The target is the divalent cation tolerance protein CutA, from the Terrabacteria group.

Target sequence: MEERDCLVALVTTPGADAESMAERIVESGLAACANIIPGVQSIYRWQGTVERAKEAMLILKTVGSALEPLNDLLREIHPYEVFELVALPISGGNPAYLNWIASSVSAGRQPD

Starting minibinder sequence: SSEEELLRAIRRYAEEMQRNDPRLTERGRAFYAIILEAIDNGETVDEIAARIANANFRGMTAEEILRMLYRMAEEAQ

Predicted starting complex, target first:
């Protein structure tokens, strides 16, 4: 059941920030993997106005216990006050891959 | 020169972010403002990266900031 705590976490960021942010997240042990999808067009409402931005999407493979430390790291390095960090449960998959996620995330295994 | 072209692209990116992205925190805006000020002062890309790293802004190393500056230039195309 511990493998069932695996999550996909989605983070959007300005494109120039994506690589350094992904590296910091993985180096910190807060995700096993970060995929970077460039060229994301975002359309969103902000304070009553519909806005547009070009961004990149980070797709993170991690675990539930890493979400709070990940949010803390992003609060430190993300350029946005209200940044996108949302998590989706992984309902199933290749067991070897899911085990690899769980074994690779250090912050989720030993909370300090 | 290629340095001047790089800095012009970096400037375009930073100006666009400050002008058109309403989500930036004061810290986020300050980051781009420092870059713009350094360019106005005649600093090179390496000097800008070192200055931001020495200020411990975002907890980034000079190498991380330098890579980000090059990505800013690419995004400004």
């Amino acid at each position: 059941m511990e493998e069932r705590d695996c999550l996909v976490a989605l983070v959007t960021t300005p494109g120039a920030d994506a690589e350094s942010m992904a590296e910091r997240i993985v180096e910190s042990g807060l995700a096993a993997c970060a995929n970077i999808i460039p060229g994301v067009q975002s359309i969103y409402r902000w304070q009553g106005t519909v806005e547009r931005a070009k961004e990149a999407m980070l797709i993170l493979k991690t675990v539930g216990s890493a979400l709070e430390p990940l949010n803390d790291l992003l609060r430190e390095i993300h350029p946005y006050e209200v940044f996108e960090l949302v998590a989706l449960p992984i309902s199933g998959g290749n067991p070897a891959y899911l085990n690899w996620i769980a074994s690779s995330v250090s912050a989720g295994r030993q909370p300090d | 020169s290629s340095e001047e072209e790089l800095l012009r692209a970096i400037r375009r990116y930073a100006e666009e972010m400050q002008r058109n992205d309403p989500r930036l925190t004061e810290r986020g805006r300050a980051f781009y403002a420092i870059i713009l000020e350094a360019i106005d002062n005649g600093e090179t890309v390496d000097e800008i990266a070192a200055r931001i790293a020495n200020a411990n802004f975002r907890g980034m190393t000079a190498e991380e900031i330098l890579r980000m500056l090059y990505r800013m230039a690419e995004e400004a195309q």

All structures and effects described here come from computational predictions evaluated at the binding interface, not from measurements.

The first candidate, R23W/E75V, alters a loop and helix 4 of the binder. The starting design, which serves as the reference, cannot be placed reliably on the target, so neither Arg23 nor Glu75 has assignable contacts. The substitutions are predicted to reduce affinity. The candidate's placement is also uncertain, leaving no structural explanation, and neither mutation is kept.

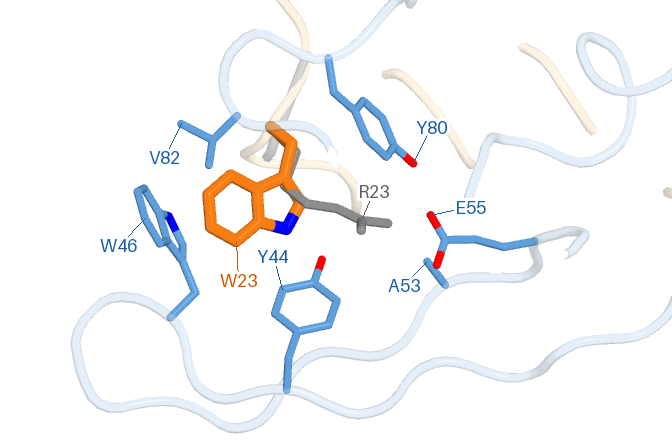
R23W near target Tyr44, Trp46, Glu55 and Tyr80, with the old side chain in gray, the new one in orange and target residues in blue. Throughout, dashed lines are the polar contacts of just the one model drawn; the description keeps to bonds found in a majority of the models.

T25S removes a methyl group from binder loop residue Thr25, whose contacts are likewise undefined. Predicted affinity is higher than that of the reference, and the binder now adopts a credible pose. Ser25 hydrogen-bonds to the backbone of target Pro79 through both its own backbone and its hydroxyl, and rests against target Glu81. An unbranched side chain may let the two backbones approach more easily. This candidate becomes the reference.

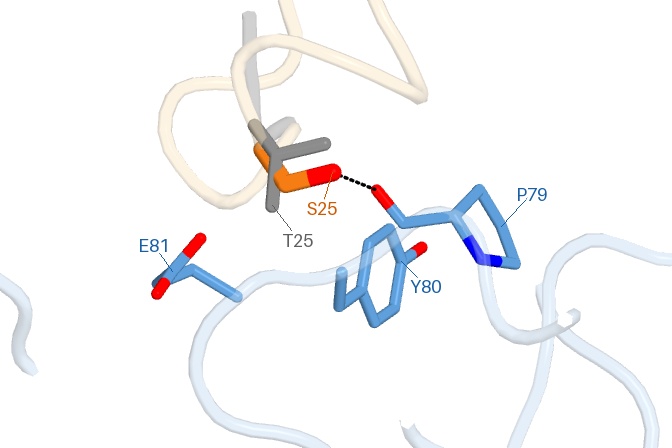
T25S beside target Pro79, Tyr80 and Glu81.

In Y13F/R23I, the residues replaced are binder Tyr13, which meets target Ala16 from helix 1, and binder Arg23. On the target, the arginine lies against Tyr44, Trp46 and Tyr80, hydrogen-bonds to both tyrosines, forms a salt bridge with Glu55 and pairs backbones with Glu81. Judged against the reference, the modelled hold is looser. A reliable pose is lost, plausibly because isoleucine lacks arginine's reach and charge, although Y13F may contribute.

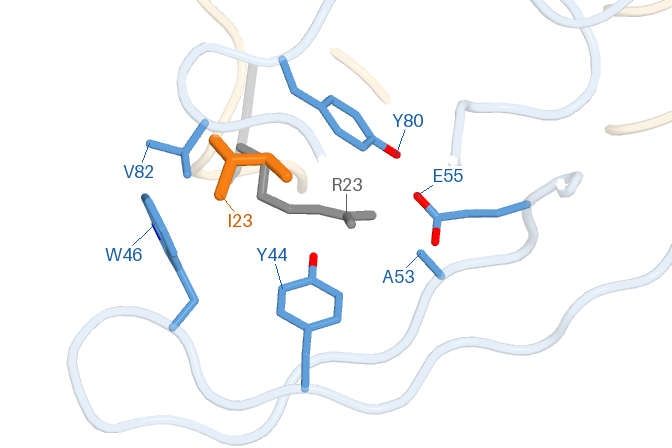
R23I with target Tyr44, Trp46, Glu55 and Tyr80.

S25K puts a long, positive side chain in place of the serine that bonds to target Pro79 and touches Glu81. The predicted consequence is weakened binding. Lys25 keeps the backbone pairing and reaches the backbone of target Arg75 and His78, but the hydroxyl bond to Pro79 is gone, and binder Arg58 no longer rests on target Ile77. The new bonds apparently do not make up for the close fit of serine.

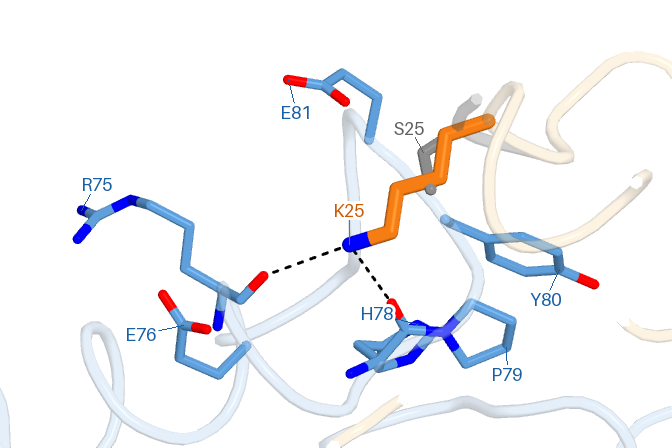
S25K with target Arg75, His78, Pro79 and Glu81.

E26D shortens a glutamate in binder helix 2 that only grazes target Glu81. In terms of predicted binding, the candidate is on par with the reference. Asp26 makes no persistent contact, suggesting that this position contributes little. Glu26 is retained.

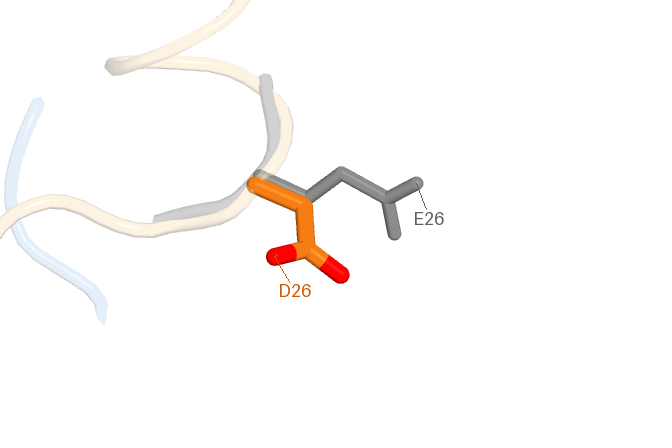
E26D, with no target residue close enough to be drawn.

S25R/R67Y replaces the serine bonded to target Pro79 together with binder Arg67, which forms a salt bridge from helix 4 to target Glu23. With these mutations introduced, computed affinity falls. The pose becomes uncertain. Bulk at position 25 and loss of the charge pair are both possible causes, and this candidate cannot separate them.

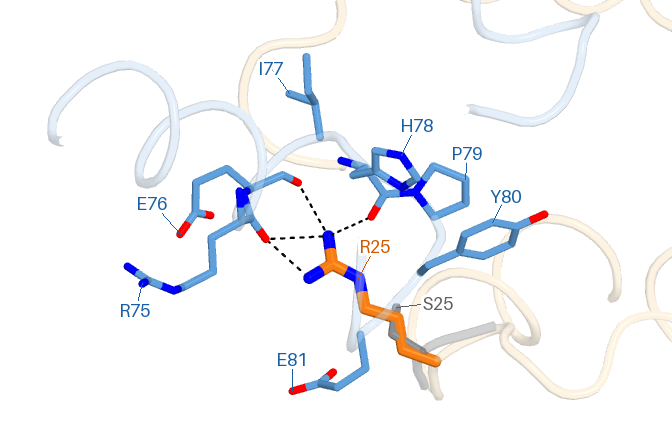
S25R near target residues Arg75 to Glu81.

R71Q removes the charge from binder Arg71, a helix 4 residue that contacts target Ala16 and forms a salt bridge with target Glu19. The substitution is predicted to be neutral with respect to affinity. Gln71 keeps the Ala16 contact without the salt bridge, which therefore seems dispensable, perhaps because water competes for it. The reference keeps Arg71.

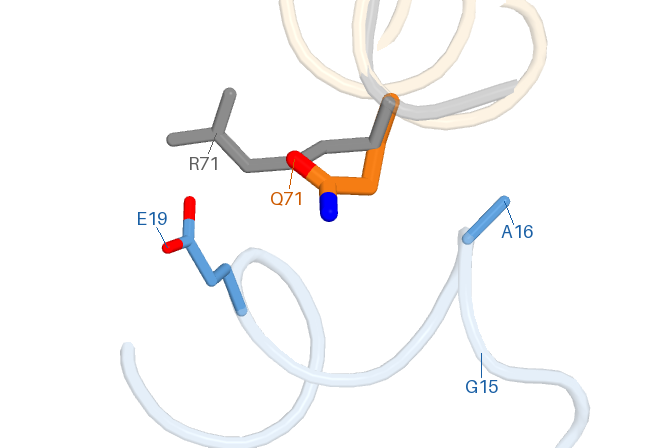
R71Q with target Gly15, Ala16 and Glu19.

D21E/M68I changes binder loop residue Asp21, which touches and hydrogen-bonds to target Tyr80, and helix 4 residue Met68, which covers target Ala16 and Asp17. Predicted affinity is much higher than that of the reference. Glu21 stays against Tyr80 but now bonds to target Tyr44, while Ile68 extends the helix 4 contact to target Ser20.

Elsewhere, binder Met60 meets target Ile77, and binder Glu64 gains contact and a backbone hydrogen bond with Ser20 while escaping the like charge of target Glu27. Binder Leu24 loses its contact with Tyr80. The longer acid and the compact, branched hydrophobe may together seat the binder better, though neither can be credited alone. Both are carried forward in the new reference.

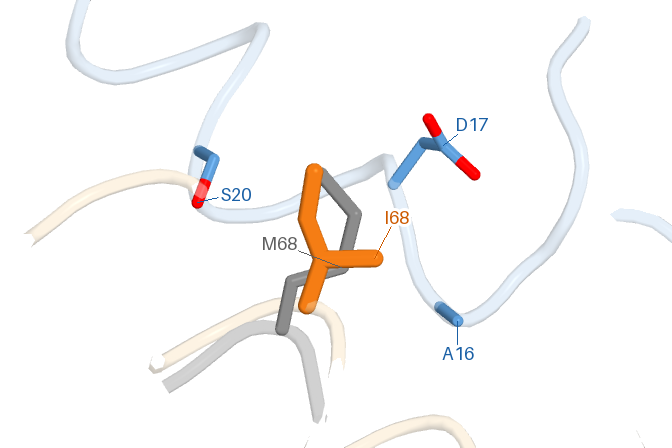
M68I against target Ala16, Asp17 and Ser20.

E21M/E64G replaces two binder glutamates: Glu21, bonded to target Tyr44, and Glu64, which engages target Ser20 and forms a salt bridge with target Arg24. The modelled hold on the target is looser than the reference's. Met21 still touches Tyr80 but loses the Tyr44 bond, and Gly64 keeps only the backbone bond to Ser20. Binder Pro22 gains a backbone bond to target Trp46, whereas binder Arg23 loses its bond to Tyr80. The missing carboxylates probably matter, and glycine may also destabilize helix 4.

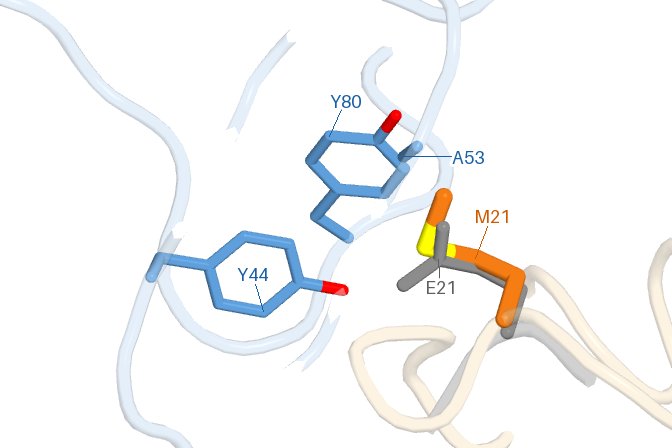
E21M with target Tyr44, Ala53 and Tyr80.

R27K/R58L alters two binder arginines. Arg27, in helix 2, bonds to the backbone of target Arg75 and lies against Glu76. Arg58, in a loop, pairs with target Asp17, bonds to the backbone of Ile77 and rests on Ile77 and Pro79. The expected consequence is weakened binding. Lys27 finds a salt bridge and a hydrogen bond with Glu76, but Leu58 merely brushes Glu76 and Ile77. Loss of the Arg58 link between two target segments is a likely cause, although it is not isolated here.

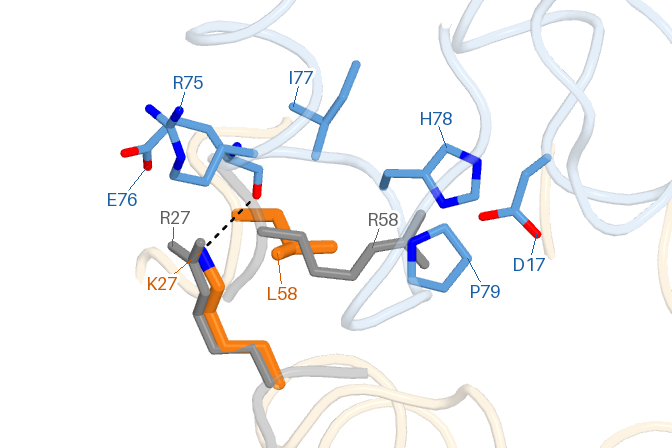
R58L and R27K with target Asp17, Arg75, Glu76, Ile77 and Pro79.

E21K/R23K places lysines at the two binder positions that hydrogen-bond to target Tyr44, one of which, Arg23, also bonds to Tyr80 and pairs with Glu55. In predicted binding, this candidate is inferior to the reference. Lys23 preserves the aromatic contacts and the salt bridge, and Lys21 still touches Tyr80, but neither bonds to the tyrosines. Positive charge and length alone thus seem insufficient to satisfy this patch.

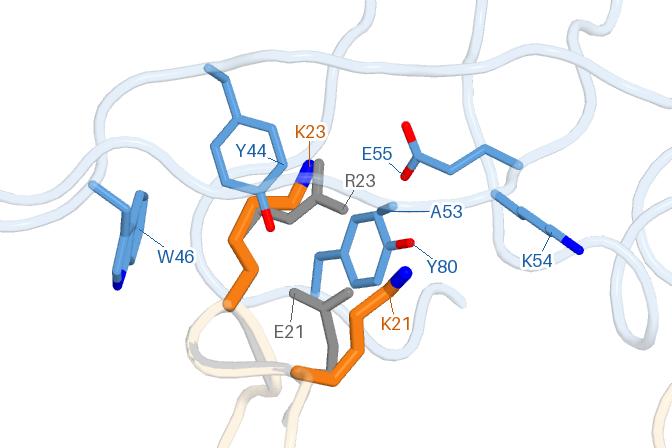
R23K and E21K with target Tyr44, Trp46, Glu55 and Tyr80.

I68Q/E75Q changes binder Ile68, which covers target Ala16, Asp17 and Ser20, and binder Glu75, which touches target Gly15 and bonds to the backbone of Ala16. With both glutamines introduced, computed affinity falls sharply. Gln68 gains a hydrogen bond to Asp17 but leaves Ser20, and Gln75 loses the Ala16 bond. The Met60 contact with target Ile77 and the Glu64 backbone bond to Ser20 also disappear. Helix 4 may sit less well without its nonpolar contact at 68 and its carboxylate at the start of the target helix, where backbone NH groups favor a negative partner.

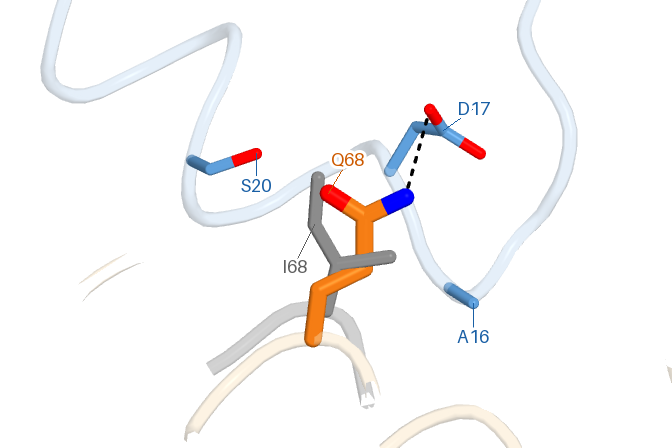
I68Q against target Ala16, Asp17 and Ser20.

L24V/S25A trims binder Leu24, which rests on target Pro79, and Ser25, whose hydroxyl bonds to that proline's backbone. The substitutions are predicted to reduce affinity greatly. Val24 only skims target residues 79 to 81, and Ala25 keeps the backbone pairing without the hydroxyl bond. Binder Arg27 gains bonds to the target backbone, but Arg58 and Met60 both leave target Ile77. The combined trimming seems to disturb the fit well beyond the loop itself.

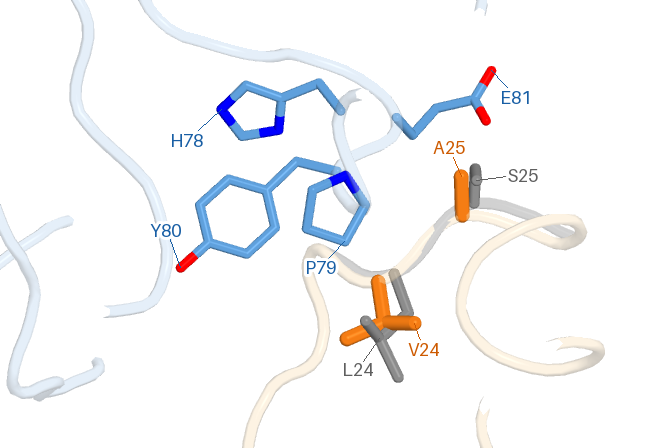
S25A and L24V with target His78, Pro79, Tyr80 and Glu81.

E64D shortens the binder glutamate that lies against target Ser20 and pairs with target Arg24. Predicted affinity is lower than that of the reference. Asp64 retains only the backbone bond to Ser20, as glycine does, and binder Ile68 loses contact with target Asp17. With the charge unchanged, the result suggests that glutamate's reach is what aspartate lacks.

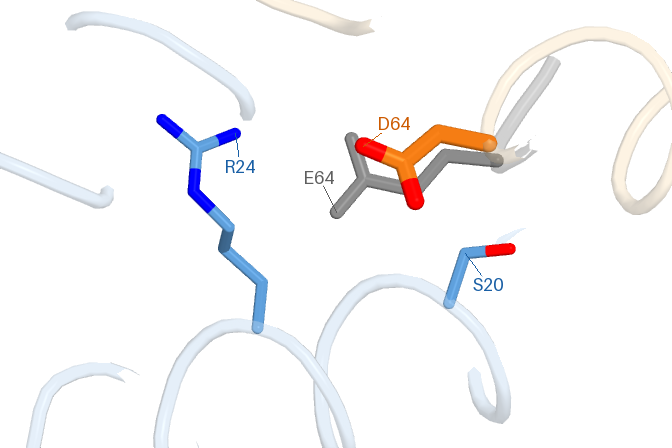
E64D with target Ser20 and Arg24.

M72F introduces an aromatic ring where binder Met72, in helix 4, meets target Ala16. Judged against the reference, the modelled hold is much looser. Phe72 still touches Ala16, so its own contacts do not explain the change. Further along, however, binder Glu64 loses Ser20 and Met60 loses Ile77, suggesting that the rigid ring shifts helix 4 where methionine can flex.

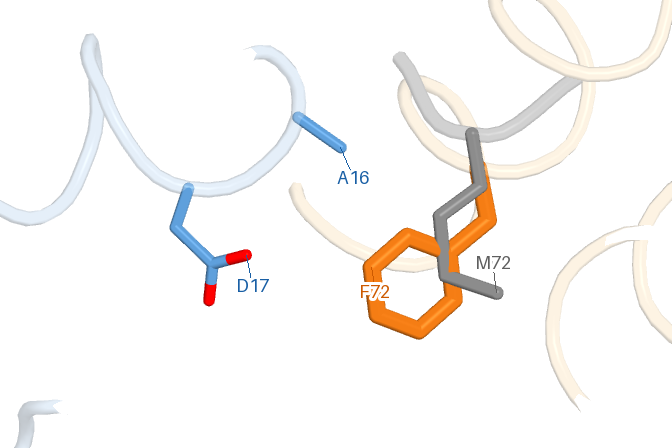
M72F with target Ala16 and Asp17.

R58W replaces the binder arginine that links target Asp17 to Ile77 and Pro79. The predicted consequence is weakened binding. Like leucine, Trp58 makes only glancing contact with target Glu76 and Ile77, and binder Met60, Glu64 and Ile68 each lose some contact too. As a single mutation, this supports the inference that hydrophobic bulk cannot replace the salt bridge and hydrogen bonding of arginine here.

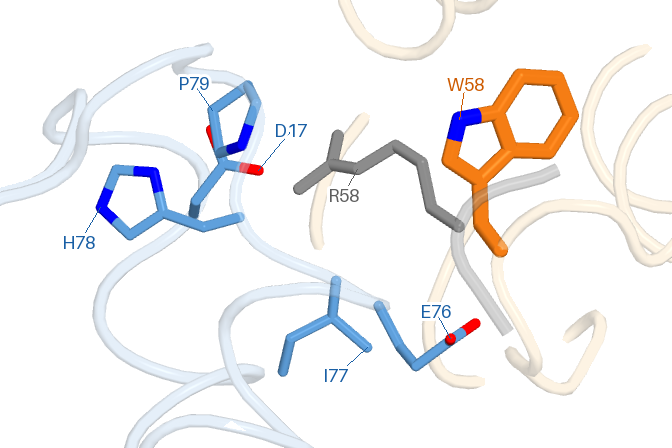
R58W with target Asp17, Glu76, Ile77 and Pro79.

G59N adds a side chain to binder loop residue Gly59, whose backbone bonds to target Arg24. In predicted binding, the candidate is on par with the reference. Asn59 keeps that bond and adds one to target Glu76, while binder Met60 loses contact with Ile77. Gain and loss may cancel, and Gly59 is retained.

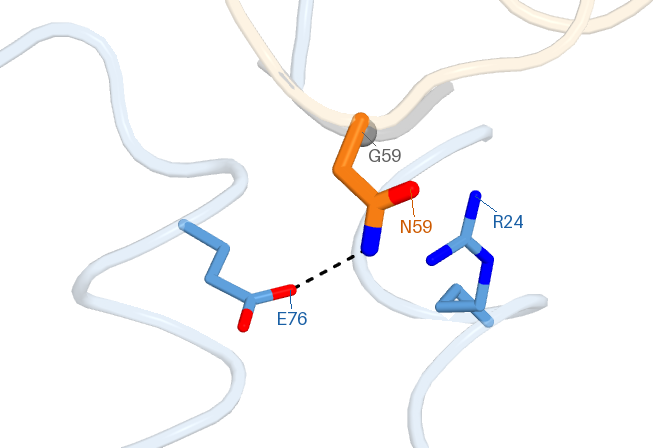
G59N with target Arg24 and Glu76.

R23H/E75K changes the binder arginine that engages target Tyr44, Trp46, Tyr80 and Glu55, and the binder glutamate bonded to the backbone of target Ala16. With these mutations introduced, computed affinity falls steeply. His23 stays among the aromatic rings but loses the tyrosine bonds and the salt bridge, and binder Glu21 disengages from both tyrosines. Lys75 touches Gly15 without bonding to Ala16. Polar interactions fail at both ends of the interface, and either loss could contribute.

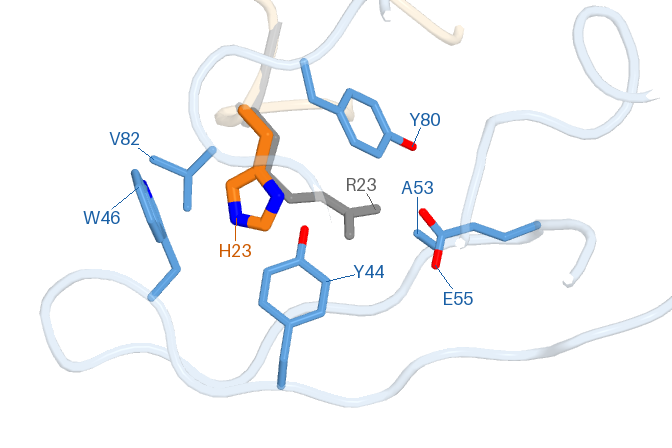
R23H with target Tyr44, Trp46, Glu55 and Tyr80.

The best design overall is D21E/T25S/M68I, which has a confidently modelled interface and is predicted to bind far better than the starting design.

Final sequence: SSEEELLRAIRRYAEEMQRNEPRLSERGRAFYAIILEAIDNGETVDEIAARIANANFRGMTAEEILRILYRMAEEAQ

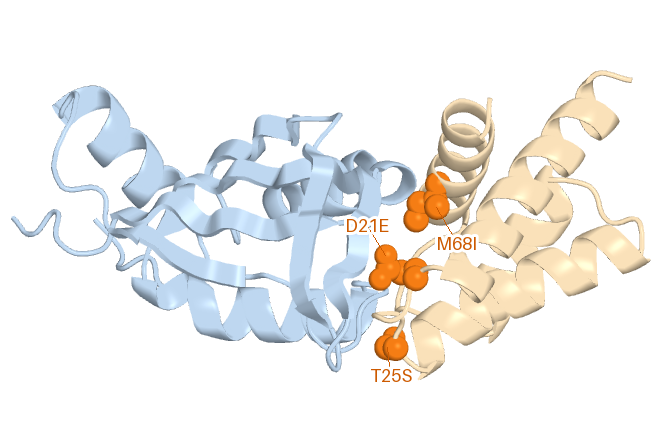
The whole final complex, with the target in pale blue, the binder in pale orange and the side chains that differ from the start as orange spheres.

The predictions favor a binder that fits a loop against the target's aromatic patch and Pro79 segment. In that loop, Arg23 lies among target Tyr44, Trp46 and Tyr80 while reaching Glu55, and Glu21 supplies a hydrogen bond to Tyr44. Leu24 covers target Pro79, and position 25 favors the small, unbranched hydroxyl side chain of serine. In a second binder loop, position 58 favors arginine, which joins target Asp17 to the Ile77 backbone.

Along the target helix bearing Ala16 and Ser20, the predictions favor compact, nonpolar isoleucine at binder position 68, flexible methionine at 72, a glutamate at 64 long enough to reach target Arg24, and a glutamate at 75 for the Ala16 backbone. The preferences at 21, 23, 24, 68 and 75 rest on paired mutations and are less certain individually. Binder positions 26, 59 and 71 tolerate the polar replacements tried.

The predictions disfavor long basic residues at binder position 25, hydrophobic replacements for Arg58, a shorter side chain at 64, an aromatic ring at 72, and changes that remove the hydrogen bonds to the target's tyrosines. An added polar contact brings no predicted benefit in these candidates when it comes at the expense of the fit around target Ser20, Ile77 and Pro79.